Engineer: The target is a bacterial CBS domain-containing protein, possibly just one domain of it.

Target sequence: MFLVKNIMTRDVFTLTQTDSLSAARDLMDLARIRHIPIVDGQGNFAGLLTHRDILAAAVSELAGINRRTQDEIEAGIPIREIMQRDVCTVSADMPLKEAAKLLLEEKYGCLPVVSGKKLCGIITEADFLRLTIELMEAVEPED

The starting design, an 81-residue minibinder: EEFSLFELVAFTLIFLEFMENGFFKDPKFIKEFKNILEALLDSDDEEDYEELMKKFRKALKEFFEKNPEFKEKFEEFMGLQ

The two are predicted to dock like this:
């Protein structure tokens, strides 16, 4: 039986509530990720920031601005102002099948993995892609 | 697009169930399908990624045609959405 901890990503890129939206957008671009768990100074899970949240904030805050001005404004917006706080989280010991059903129901495409309040990792579609490849190797015919 | 990745999660769950019960027919397609998934995981180029997603969707359709019991379970799972 697979558990969340068997496939989750443990080395997670995070930011804090006081980091800027500009920093978040840069991290998403550089690391090619669309989800950033937000933690406090103790490593406790505080929220989730998605690429969609950044785009929505740009539309709701400002209209008709150029890219340079948008970058300057985003540098002044702390993540806590737009991050999702009511986020479905899972435990590392949760059965993978249960976590996968939750992931399919979530619009964010990411489940933060927590132990108590502390962030332990994340589980995303990419983790399932890797698992599927491993399973296929296990049943693959001999060369 | 991202819709195909949600299908991959459902696929993985059903694949895991079939492995546990040993019910795979025609495993030769497994190697071809795996190679496409590996390429998706390694892709850095957006144009290559889109082409790989096209191949993925085609391979998934062929996999379902060769594994009707799997397709039935997959559709049942997705129909609950």

Where does it sit?

Analyst: Mainly on the target's helices around Lys97 to Leu104 and Glu125 to Glu140, a greasy surface edged with charges, which the binder covers with its first two helices. Structures and outcomes here are computed rather than measured, with each mutation's effect inferred from a predicted complex.

Engineer: Binder Phe15 lies on target Leu135, Met136 and Val139, and binder Lys31 meets Glu140 and pairs with Asp143. How would affinity compare with F15Y+K31F?

Analyst: Lower, by prediction, so the start remains the baseline. No reliable pose emerges. Burying a hydroxyl or giving up a salt bridge could each be costly.

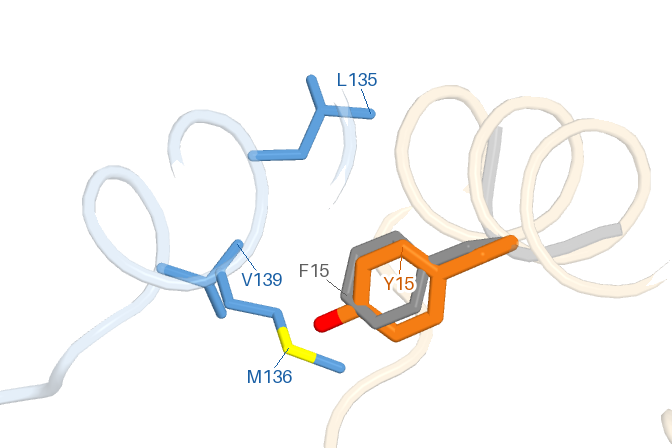
F15Y near target Leu135, Met136 and Val139, with the old side chain gray, the new one orange and target residues blue. These views use one predicted model apiece and draw its polar contacts as dashes; the text goes by what most predictions agree on, which may be fewer bonds.

Engineer: Binder Leu8 touches target Leu129, and the binder's loop residue Pro27 touches Pro141. Could L8I+P27K tighten the hold?

Analyst: Yes, the predicted hold is far tighter, and this becomes the baseline. Ile8 reaches target Glu125 as well as Leu129, while Lys27 stays on Pro141. Binder Leu40 gains target Leu129, and Leu41 gains Ala126. The second helix may seat better, though neither mutation can take the credit alone.

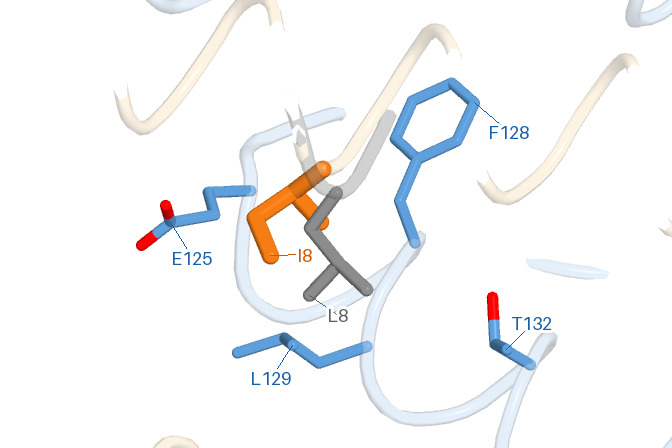
L8I beside target Glu125, Phe128, Leu129 and Thr132.

Engineer: Binder Leu41, in the second helix, rests on target Ala126, Leu129 and Arg130. Is L41I worse at binding?

Analyst: Yes, far worse in the prediction. Isoleucine trades target Ala126 for Ile133, and binder Asp44 stops packing against target Arg32. Branching next to the backbone probably fits this spot poorly.

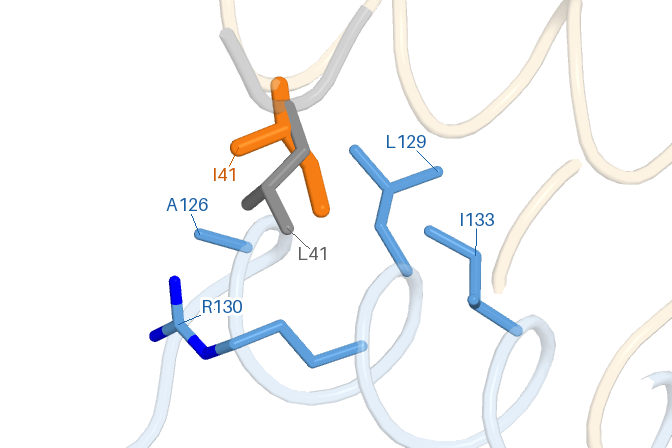
L41I among target Ala126, Leu129, Arg130 and Ile133.

Engineer: Binder Ile30, early in that helix, covers target Met136, Val139 and Glu140. Does binding survive I30G?

Analyst: Yes, predicted binding is about the same, and the baseline stays. Glycine only grazes target Glu140, but binder Phe24 and Phe29 move onto target Val139, perhaps making up for the missing side chain.

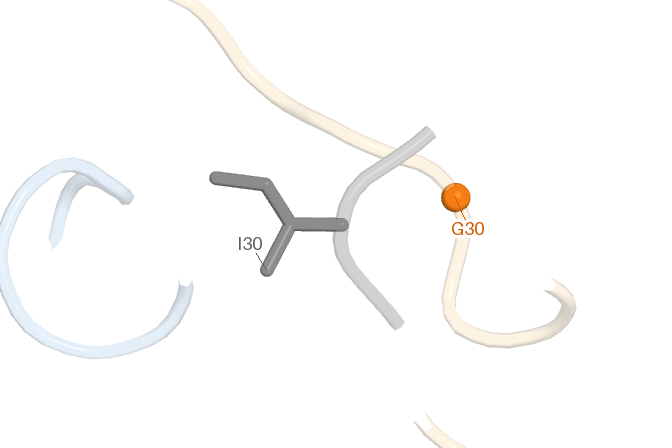
I30G, with the old binder laid onto the new pose.

Engineer: Binder Lys27 touches target Pro141, and Tyr49, in the binder's third helix, hydrogen-bonds to target Glu125. Would K27Q+Y49F bind more strongly or weakly?

Analyst: Much more weakly, the model predicts. Gln27 keeps target Pro141, but Phe49 has no lasting contact, and binder Ile8 also loses target Glu125. The missing hydroxyl is a plausible cause, although the loop mutation may contribute.

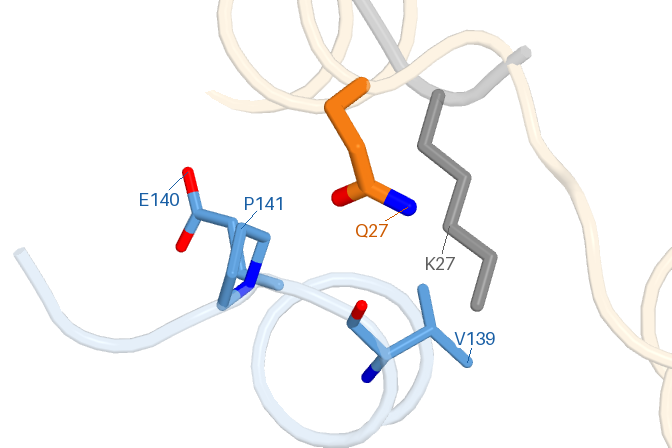
K27Q near target Val139, Glu140 and Pro141.

Engineer: Imagine Y49N alone, replacing that same partner of target Glu125. How would affinity compare?

Analyst: It is predicted to be lower. Asn49 makes no stable contact with the target. Asparagine can donate hydrogen bonds but is presumably too short here, suggesting the position needs both reach and a polar tip.

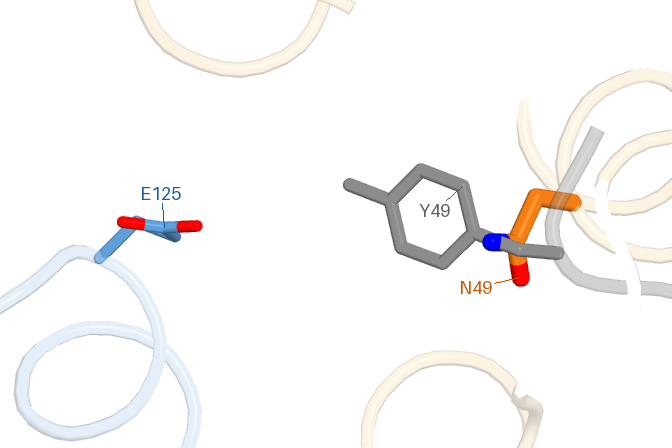
Y49N with target Glu125.

Engineer: Back at binder Leu41, on target Ala126, Leu129 and Arg130, could L41M give a tighter hold?

Analyst: No, the modelled hold is looser. Like isoleucine, methionine swaps target Ala126 for Ile133, and binder Asp44 loses its packing on target Arg32. Methionine is unbranched, so branching cannot be the whole explanation; leucine's particular shape seems to matter.

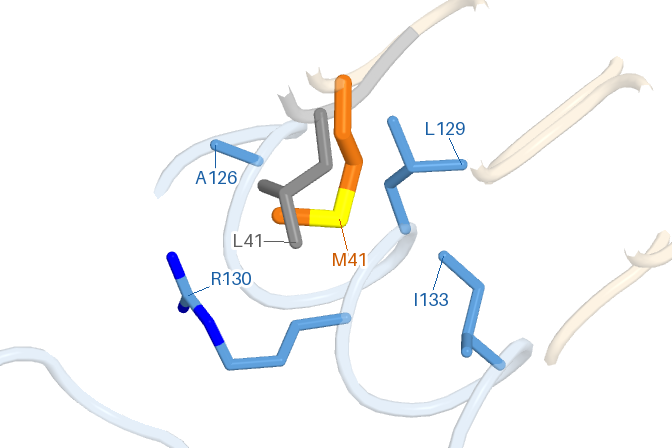
L41M among target Ala126, Leu129, Arg130 and Ile133.

Engineer: Binder Met19, late in the first helix, lies against target Leu135 and Val139. Is M19D a worse binder?

Analyst: Yes, it is predicted to be worse. Asp19 only brushes target Val139, and binder Thr12 loses target Leu131. A short, charged side chain likely makes a poor cover for this nonpolar patch.

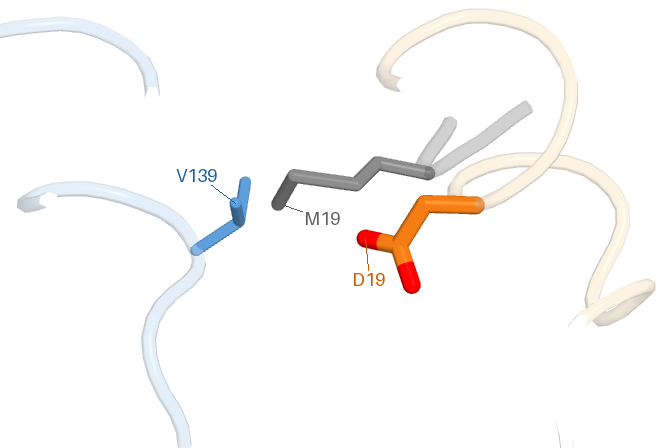
M19D near target Val139, with the old binder laid onto the new pose.

Engineer: Binder Phe15 sits on target Leu135 and Met136, and binder Phe33 also meets Met136. Does binding come through F15V+F33Y intact?

Analyst: No, predicted binding weakens greatly, and no dependable pose remains. Valine may leave a hollow, or tyrosine may bring a hydroxyl into greasy surroundings, but the two effects cannot be separated.

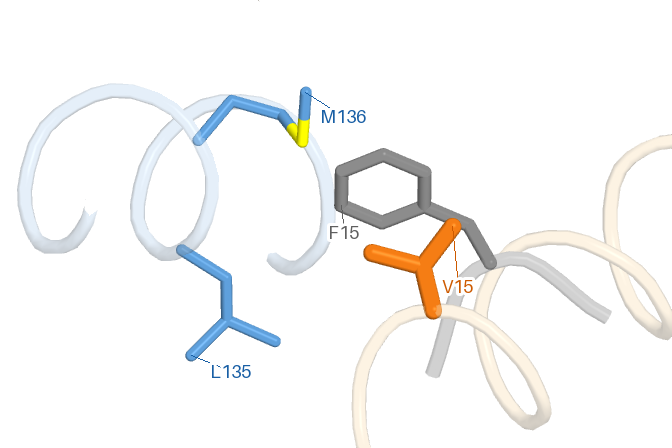
F15V beside target Leu135 and Met136.

Engineer: Binder Ile8 contacts target Glu125 and Leu129, while binder Phe11 contacts Thr132 and Met136. Would you call I8F+F11W stronger or weaker?

Analyst: Far weaker, as computed. Phe8 exchanges target Glu125 for Thr132, and Trp11 keeps only Met136. The pose shifts, and binder Ile30, Leu37 and Leu40 each lose a contact. The added bulk probably pries the second helix out of place.

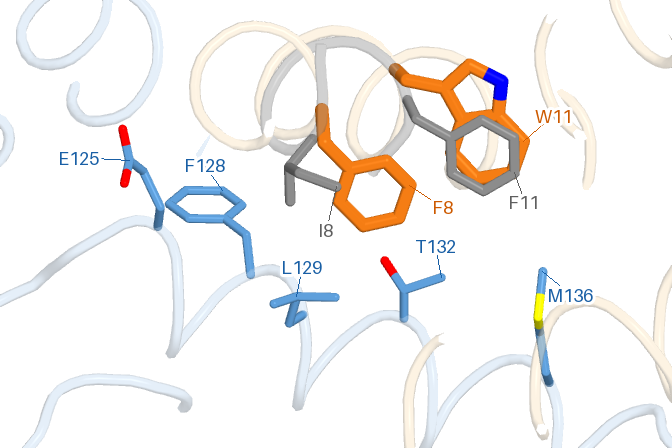
I8F+F11W with target Glu125, Phe128, Leu129, Thr132 and Met136.

Engineer: Binder Leu16, in the first helix, leans on target Phe2 and Leu135. What happens to affinity with L16A?

Analyst: Predicted affinity rises, and this candidate becomes the baseline. Ala16 scarcely reaches either residue, while binder Leu5 gains target Leu104 and binder Leu13 leaves Ala100. The contacts don't clearly explain the gain; perhaps a smaller side chain lets the helix settle.

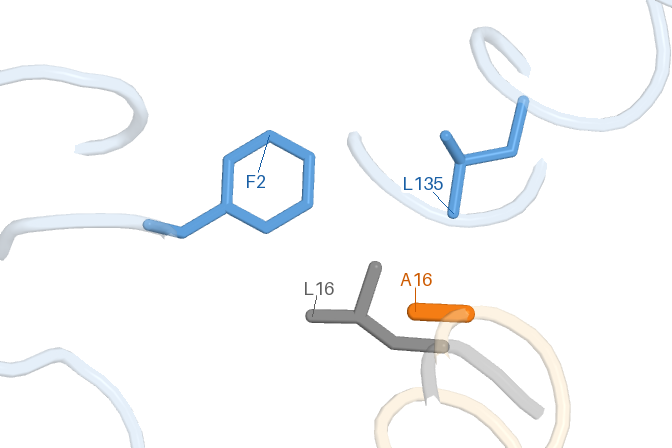
L16A near target Phe2 and Leu135.

Engineer: Binder Val9 sits against target Leu104 and Phe128. Binder Glu38 touches target Ile133, close to the like charge of Glu137. Could V9I+E38K tighten the hold?

Analyst: No, it is expected to loosen. Ile9 adds target Leu103, and Lys38 forms a salt bridge with target Glu137. Both look helpful, so the contacts leave this result unexplained.

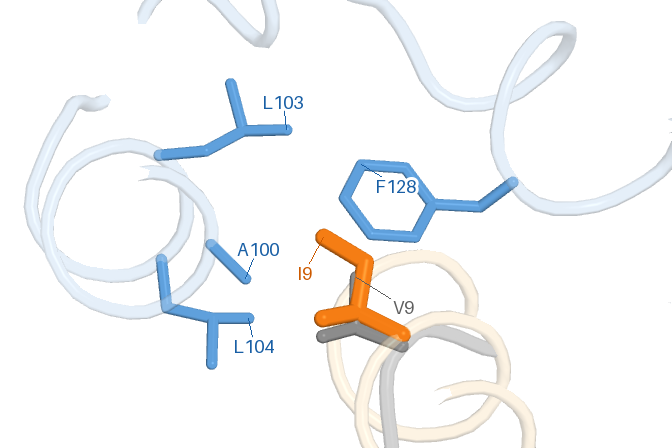
V9I among target Ala100, Leu103, Leu104 and Phe128.

Engineer: In this baseline, binder Leu41 still touches target Ala126, Leu129 and Arg130. Is L41M worse here?

Analyst: Yes, the prediction is again worse. Methionine shifts from target Ala126 to Ile133, and binder Asp44 now loses both its packing and its salt bridge with target Arg32. Leucine may help position the neighboring binder loop.

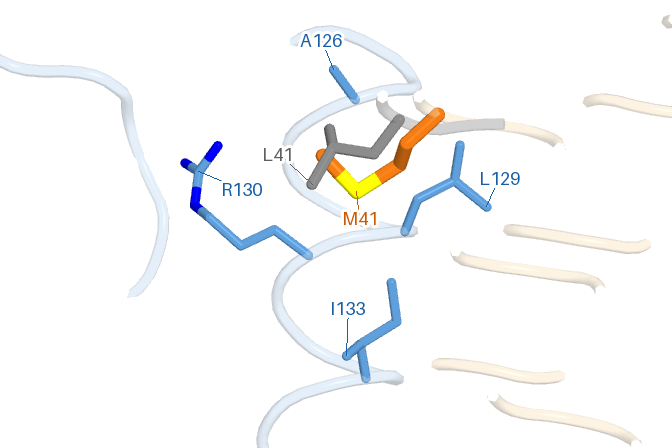
L41M beside target Ala126, Leu129, Arg130 and Ile133.

Engineer: Take that same leucine along with Phe77, which touches target Leu104 from the binder's fourth helix. Does binding survive L41E+F77L?

Analyst: No, it weakens in the model. Glu41 forms a salt bridge with target Arg130 but loses Ala126. Leu77 keeps target Leu104, while binder Leu5 leaves it. The new ion pair may not repay placing a charge beside target Leu129 and Ile133, though F77L could share the blame.

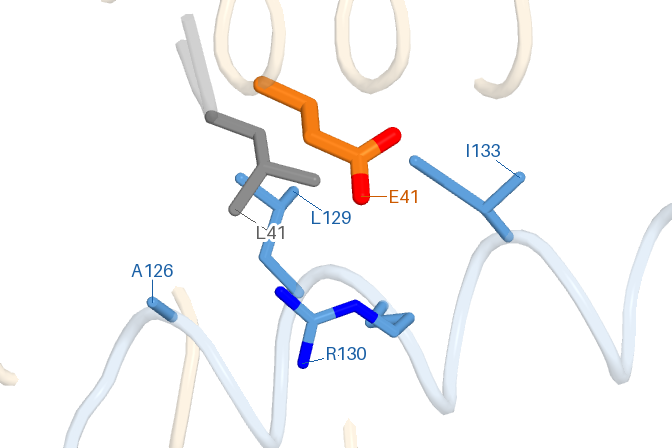
L41E among target Ala126, Leu129, Arg130 and Ile133.

Engineer: Gln81, at the binder's C-terminus, has no consistent target contact. Would Q81W be stronger or weaker?

Analyst: Neither; predicted binding is comparable, so the baseline stands. Trp81 lies against target Lys101 and Leu104, but contacts from a probably mobile chain end may be worth little.

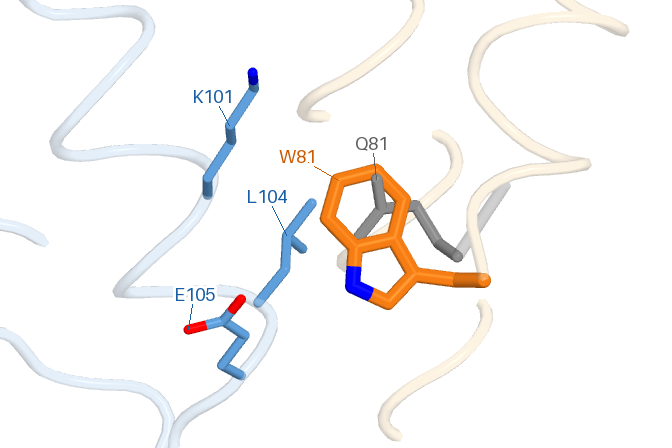
Q81W near target Lys101, Leu104 and Glu105.

Engineer: Binder Leu5 spans target Leu103, Leu104 and Glu125, and binder Met19 touches Val139. How would affinity compare with L5A+M19F?

Analyst: The computed affinity is lower. Ala5 retains only target Glu125, whereas Phe19 spreads over Leu135, Ala138 and Val139. Uncovering the target's two leucines may outweigh that extra packing, or the ring itself may fit poorly.

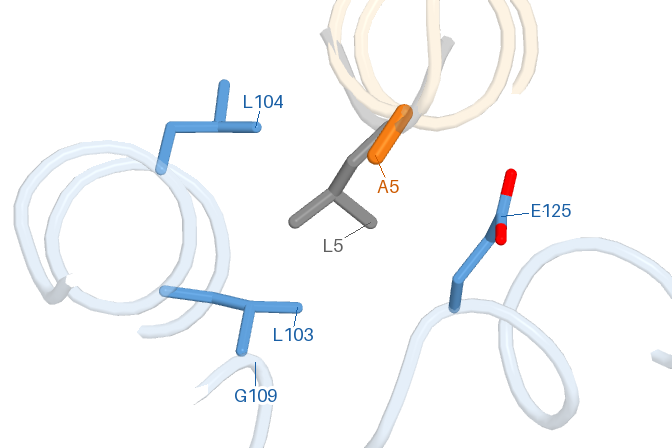
L5A beside target Leu103, Leu104, Gly109 and Glu125.

Engineer: Which design comes out best overall?

Analyst: The one carrying L8I+P27K+L16A, which has a confidently modelled interface and is predicted to bind far better than the start.

Its sequence: EEFSLFEIVAFTLIFAEFMENGFFKDKKFIKEFKNILEALLDSDDEEDYEELMKKFRKALKEFFEKNPEFKEKFEEFMGLQ

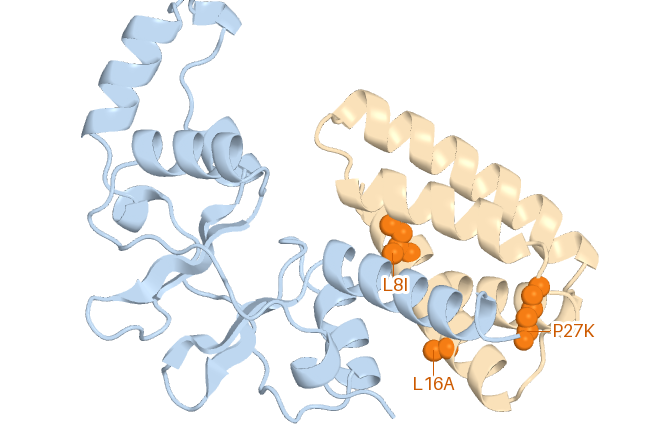
The final complex, with the target pale blue, the binder pale orange and side chains that differ from the start as orange spheres.

Engineer: So what does this target want from a binder?

Analyst: The predictions favor a closely fitted nonpolar face. On the first helix, binder Leu5, Phe6 and Val9 gather around target Leu104, Ile8 meets Leu129, and Phe11, Phe15 and Met19 cover the stretch from Thr132 to Val139. On the second, binder Phe33, Leu37, Leu40 and Leu41 run from target Met136 back to Ala126. The clearest single-position preferences in the binder are leucine at 41, tyrosine at 49, alanine over leucine at 16 and methionine over aspartate at 19. Ile8 and Lys27 are favored as a pair, while positions 30 and 81 appear more forgiving.

Polar links complete the modelled interface: binder Thr12 bonds to target Thr132 and the Phe128 backbone, Tyr49 to Glu125, Lys34 to Glu140 and Asp44 to Arg32. The predictions argue against enlarging binder positions 8 and 11 together, putting charge on the greasy patches, or assuming that an extra contact or salt bridge means tighter binding.